Substitutions in a minibinder against the Barwin domain of pro-hevein

The target is the Barwin domain of pro-hevein from Hevea brasiliensis: GSASNVLATYHLYNSQDHGWDLNAASAYCSTWDANKPYSWRSKYGWTAFCGPVGAHGQSSCGKCLSVTNTGTGAKTTVRIVDQCSNGGLDLDVNVFRQLDTDGKGYERGHITVNYQFVDCGD

The starting design is a 91-residue helical minibinder: NRRETLRRVLEALGRFSEEEIERALRELDEAIEALRVARRRGYSPGMSEEEWEDYRRAVLFVRGLRQMSPGVEDEELRRELMAMANALQAL

Here is the predicted structure of the unmutated complex.
């Protein structure tokens, strides 16, 4: 599934500082994914998911999205570890800044993205 | 002033009672304290269960501040909101 022109905000998960520990990050998907290996938990940057296409809740935990910033064209892959309520994505701040190559989204607090569910390759 | 910024944001969004605004201002004060405590403790190894719960609540509160940004049409006020939220994460 894919969606276009979706709101993305950002959240400071501090994933590296917490050793990519989903419990320390208080991530919704920690109930099911906290004991995944370090290599799984750290493979991609994290996002919360509440977008218009795709299941909300447990069934999307651990899935991957290809995310493109419509304003800059920058693209990256992320893993869903959390829920949100903004109707789109709540990206780890490091992922957000990677997509926000002109810096304008960070100051505003949001960007507009397209996303597509993709194989995580694990 | 962080309390003043938050009040103006909630007033601009237009869907909060005075009681809700005052509660949010108290939550802001609590969040600031919890974030400072977590930093002093060095996060997980030095924190009690209560301090950990307070920290979790504070992180969610700051997350909520950022998620209000799309609804704040005044560009200068939106910048103030984001600057405040990011400064709280640096405490």

The site includes the target's Tyr10 to Tyr13 stretch, the acidic pair Asp82 and Asp90, the segment from Tyr106 to His110, and a patch around Ser26. The binder meets it with helices 3 and 4. Binder Arg63 forms salt bridges with the acidic pair, while binder Arg66, Met82 and Asn86 gather around target Tyr10. All structures and binding effects here are computed, and only experiments could confirm them.

The first variant, Trp52Lys in helix 3, ranks better than the start. The tryptophan only grazes target Ala24 and Ser26, and the lysine makes no lasting contact, so the contacts do not explain the gain. A flexible, charged side chain may suit this peripheral spot better than a large ring with little to rest on. This variant becomes the working design.

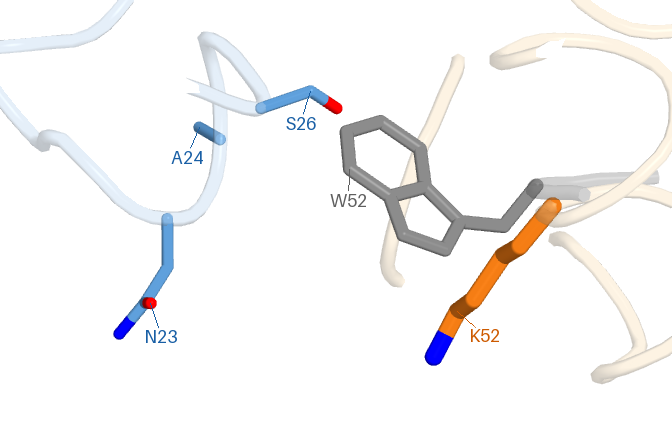
Trp52Lys beside target Asn23, Ala24 and Ser26, with the old side chain in gray, the new one in orange and target residues in blue. Here and below, any dashes link polar atoms that lie close in one sampled model; the text follows the consensus of the predictions, so the two can differ.

Ser69Ile, also in helix 3, is predicted to bind more weakly. The serine donates a hydrogen bond to the backbone of target Arg108, which an isoleucine side chain cannot do. The variant cannot be placed reliably on the target, so any cause is conjecture, but a bulky side chain branched at its beta carbon may fit poorly here. Ser69 stays.

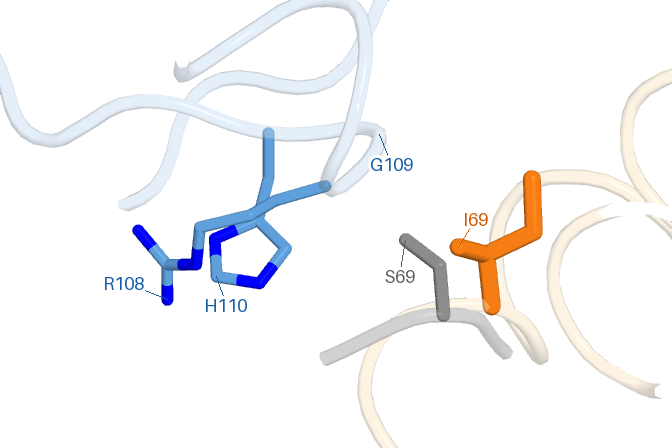
Ser69Ile with target Arg108, Gly109 and His110.

Ile32Val in helix 2, combined with Asn86Asp and Ala90Glu in helix 4, comes out behind in the prediction. Position 32 has no stable contact in either form. Binder Asp86 keeps the asparagine's hydrogen bonds to target Tyr10 and Tyr106 and adds packing against Tyr10, while Glu90 just brushes target Leu12. Binder Tyr55 and Arg56 also gain contacts with target Ser26. Nothing here clearly explains the decline, although a carboxylate beside a leucine could be unfavorable. All three substitutions are dropped.

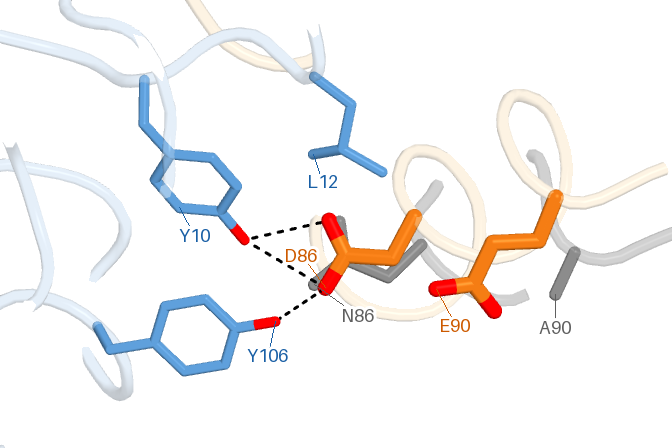
Asn86Asp and Ala90Glu near target Tyr10, Leu12 and Tyr106.

With Val59Gly and Pro70Ser in helix 3, plus Ala90Glu, the modelled interaction gets weaker. Binder Pro70 lies against target Leu7 and His110, whereas serine keeps only Leu7. Position 59 hardly reaches target His11 in either form, and Glu90 again skims target Leu12. New contacts from binder Ser44 and Arg63 do not make up the difference. Lost packing, a helix loosened by glycine or the glutamate could each contribute, and the working design is unchanged.

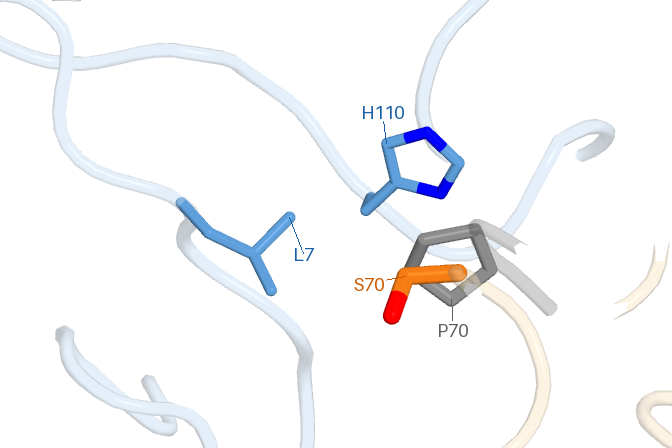
Pro70Ser with target Leu7 and His110.

Ser69Leu, Asn86Asp and Leu88Ile together rank far higher. Binder Leu69 trades the serine's hydrogen bond for packing against target Gly109, where the absence of a side chain plausibly leaves room for a nonpolar group. Asp86 again bonds to target Tyr10 and Tyr106 and leans on Tyr10. Position 88, in helix 4, makes no persistent contact before or after. Farther away, binder Tyr43 and Ser44 settle against target Ala24 and Asn23, respectively, and Tyr55 bonds to the backbone of that alanine. The gain belongs to the set, and all three substitutions are carried forward.

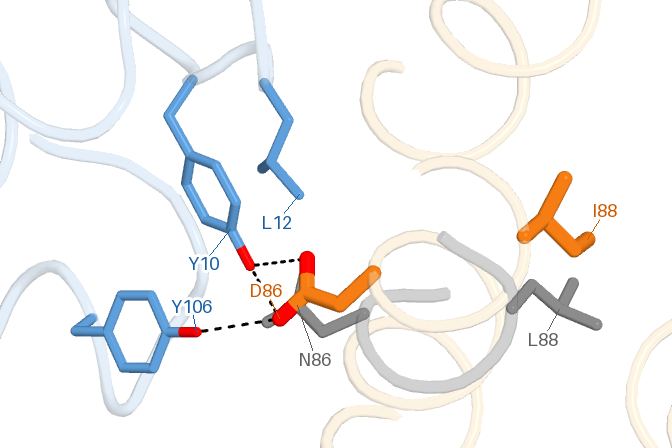
Asn86Asp and Leu88Ile, shown with target Tyr10, Leu12 and Tyr106.

Val72Ile, in the loop after helix 3, leaves the ranking essentially unchanged. Neither side chain engages the target, which fits an extra methyl group mattering little. The contacts of binder Arg56 and Gln67 shift without evident net benefit. The working design keeps Val72.

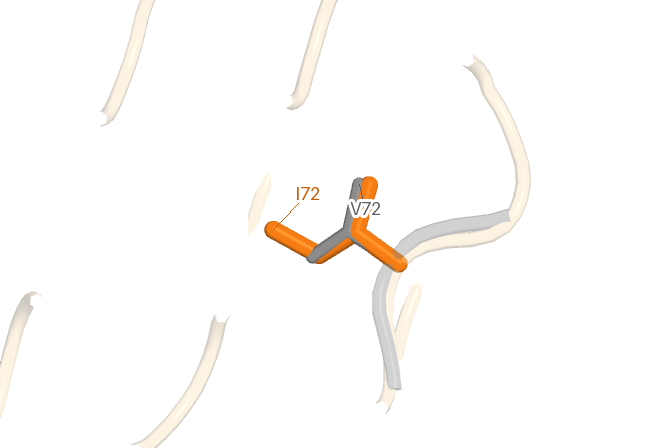
Val72Ile, with no target residue near enough to be drawn.

The variant carrying Ala24Tyr and Arg41Glu in binder helix 2, along with Asp86Asn, ranks far worse. Neither helix 2 position has a stable target contact before or after. Binder Asn86 still bonds to target Tyr106, but gives up Tyr10 and rests against Leu12. Binder Met82 also loses target Gly109, and Gln67 loses its bond to the backbone of target Ser85. A looser hold around Tyr10 is a plausible cause, though the helix 2 substitutions could affect the binder's fold. None is retained.

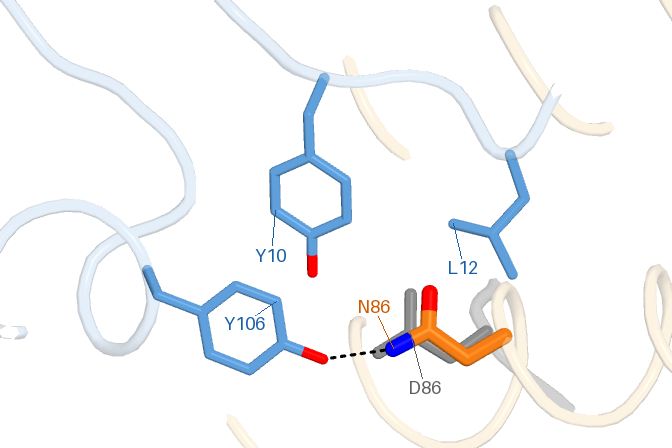
Asp86Asn among target Tyr10, Leu12 and Tyr106.

Glu27Leu, Tyr43Arg and Asp86Arg come out far behind as a group. Binder Glu27, in helix 2, has no regular partner on the target, but the loop residue Tyr43 lies against target His18 and Ala24, and Asp86 bonds to target Tyr10 and Tyr106. No dependable bound arrangement emerges for the variant. Long, positively charged arginines may disrupt both patches, but their effects cannot be separated, and the set is discarded.

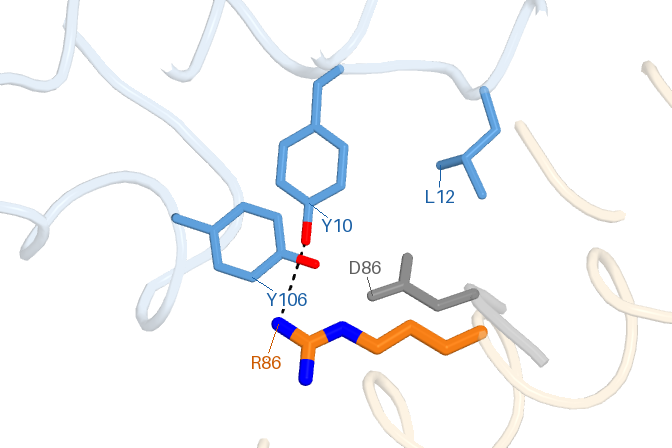
Asp86Arg with target Tyr10, Leu12 and Tyr106.

Gln67Ser, in helix 3, is predicted to bind more tightly. In the working design the glutamine hydrogen-bonds to the side chain and backbone of target Ser85 and rests against target Asn86. Serine only just reaches that asparagine, and binder Met82 loses its contact with target Tyr106. These losses do not explain an improvement. Perhaps holding a long polar side chain in place and stripping away its water costs more than its bonds return. Ser67 joins the working design.

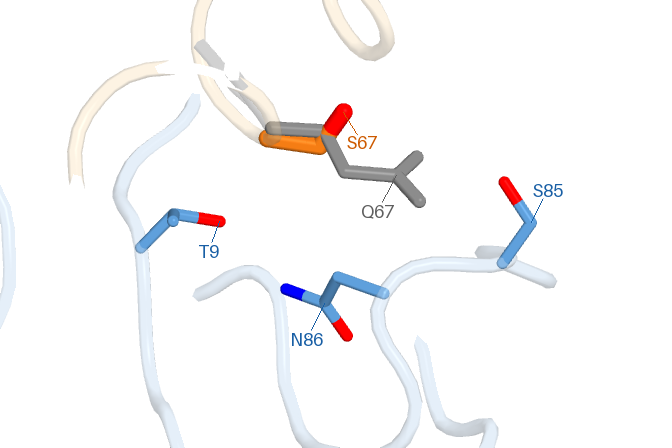
Gln67Ser near target Thr9, Ser85 and Asn86.

Leu69Thr makes the modelled interaction much weaker. The leucine's packing against target Gly109 gives way to glancing contact with Arg108, Gly109 and His110. Binder Gln89 loses its hydrogen bond to target His11, and target Glu107 gains a salt bridge with binder Arg79 but also a like-charged neighbor in Glu75. This single substitution shows that the side chain at 69 matters. Threonine and the earlier isoleucine both branch at the beta carbon, suggesting that leucine's shape and comfort in a helix count for more than hydrophobicity alone. Leu69 is kept.

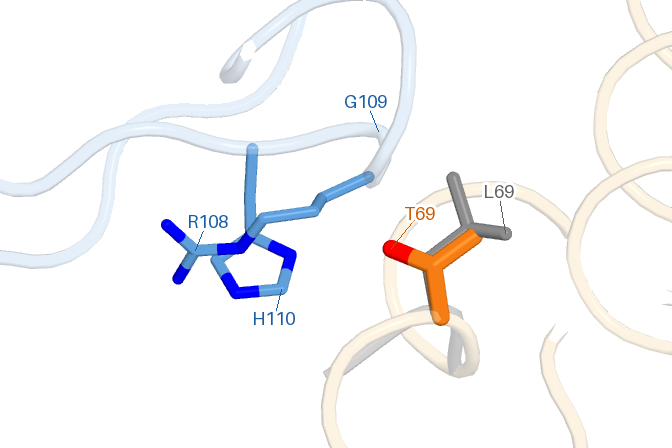
Leu69Thr beside target Arg108, Gly109 and His110.

Thr5Ile in helix 1, Glu30Ala in helix 2 and Asp86Asn together rank lower. Positions 5 and 30 form no lasting target contact, and this time the asparagine preserves the aspartate's hydrogen bond and packing with target Tyr10. Binder Gln89 loses its bond to target His11, while Met82 regains target Tyr106. Both variants that restore asparagine fall behind, hinting at a preference for aspartate, but neither isolates it. The working design stands.

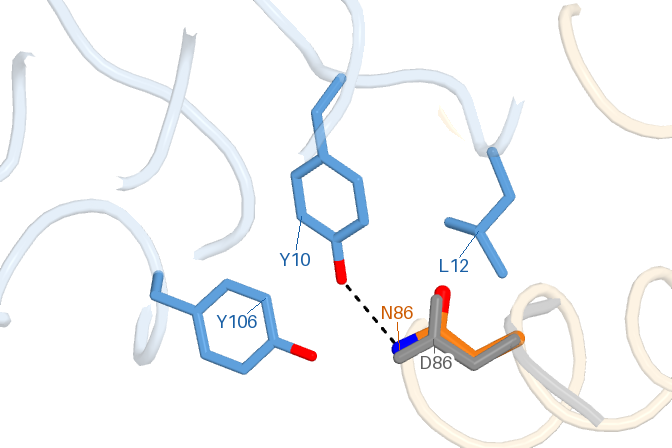
Asp86Asn, drawn with target Tyr10, Leu12 and Tyr106.

The helix 3 combination Tyr55Leu, Arg56Phe and Pro70Asn is predicted to bind far more weakly. Leu55 still meets target Ser26 but lacks the hydroxyl to bond with the backbone of target Ala24. Arg56 lies against target Tyr28, whereas Phe56 merely grazes Ser26. Asn70 replaces the proline's packing against target Leu7 and His110 with a hydrogen bond to His110. Binder Ser44 and Arg63 lose contacts as Arg66 and Met82 gain some. The cost may be spread over several positions, and the variant is set aside.

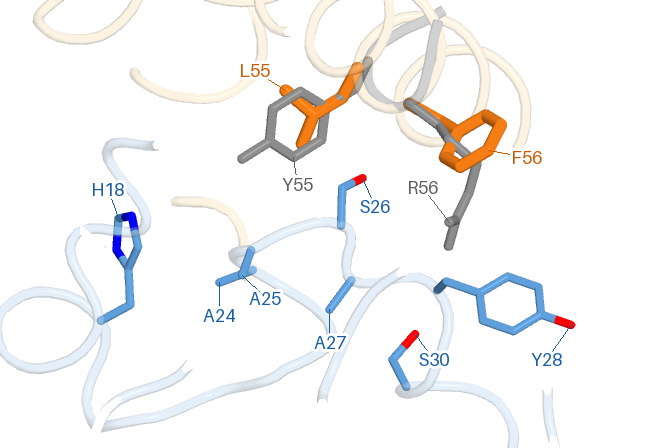
Tyr55Leu and Arg56Phe with target His18, Ala24, Ser26, Tyr28 and their neighbors.

Met82Asp, in helix 4, ranks far lower. The methionine nestles among target Tyr10, Arg108 and Gly109. With aspartate, the binder's placement is too uncertain to read contacts from. A short, charged side chain probably cannot fill this space and is costly to shield from water. Met82 remains.

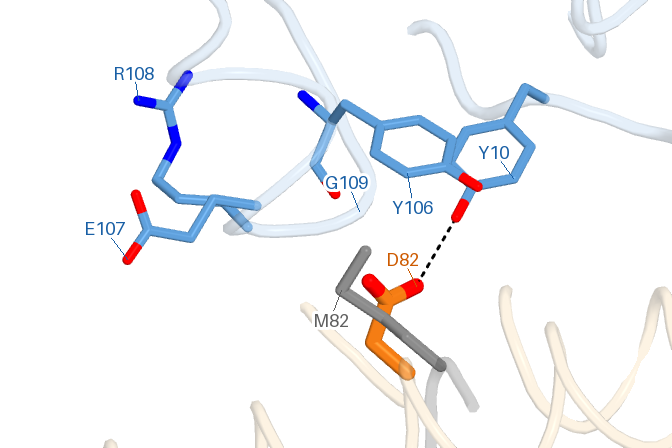
Met82Asp with target Tyr10 and Tyr106 through Gly109.

Tyr43Gln comes out far behind in the prediction. The tyrosine covers target His18 and Ala24, which glutamine scarcely reaches. Binder Ser44 also loses target Asn23, and Tyr55 loses its bond to the backbone of target Ala24, while Arg66, Ser67 and Met82 gain packing elsewhere. The aromatic ring appears to anchor this edge of the interface, and Tyr43 is retained.

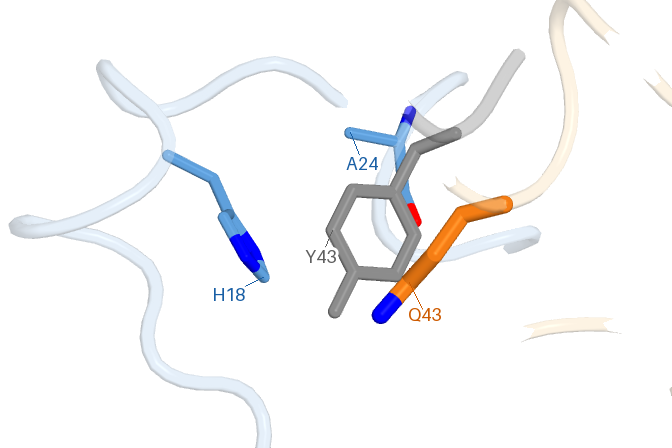
Tyr43Gln beside target His18 and Ala24.

The best design overall carries Trp52Lys, Gln67Ser, Ser69Leu, Asn86Asp and Leu88Ile. It ranks far better than the start, and its interface is predicted with confidence. Its sequence is: NRRETLRRVLEALGRFSEEEIERALRELDEAIEALRVARRRGYSPGMSEEEKEDYRRAVLFVRGLRSMLPGVEDEELRRELMAMADAIQAL

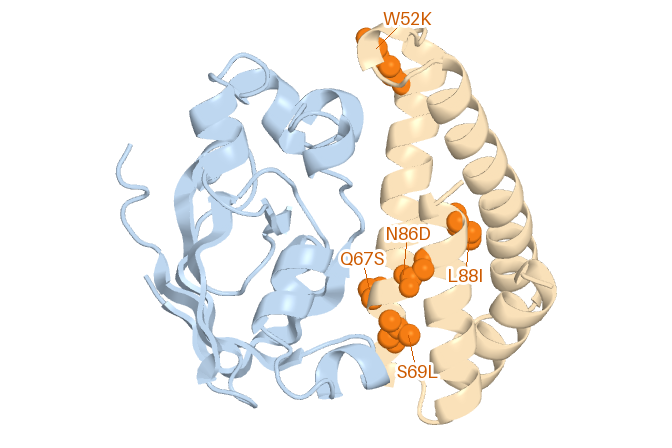
The final complex, with the target in pale blue, the binder in pale orange and side chains that differ from the start as orange spheres.

Against this target, the predictions favor well-shaped packing around a polar core. Single substitutions give the clearest support to an aromatic ring at binder position 43 against target His18 and Ala24, leucine at 69 over target Gly109, and methionine at 82 beside target Tyr10. In the core, binder Arg63 pairs with target Asp82 and Asp90, Arg66 engages Tyr10, and Gln89 bonds to His11 and the Leu12 backbone, although these binder positions are never varied. Binder Asp86, Tyr55, Arg56 and Pro70 look worth keeping on the weaker evidence of combined substitutions. The predictions also prefer lysine to tryptophan at 52 and serine to glutamine at 67, so more contact is not always better. They disfavor beta-branched residues at 69, a carboxylate at 82 and flexible polar replacements for the ring at 43.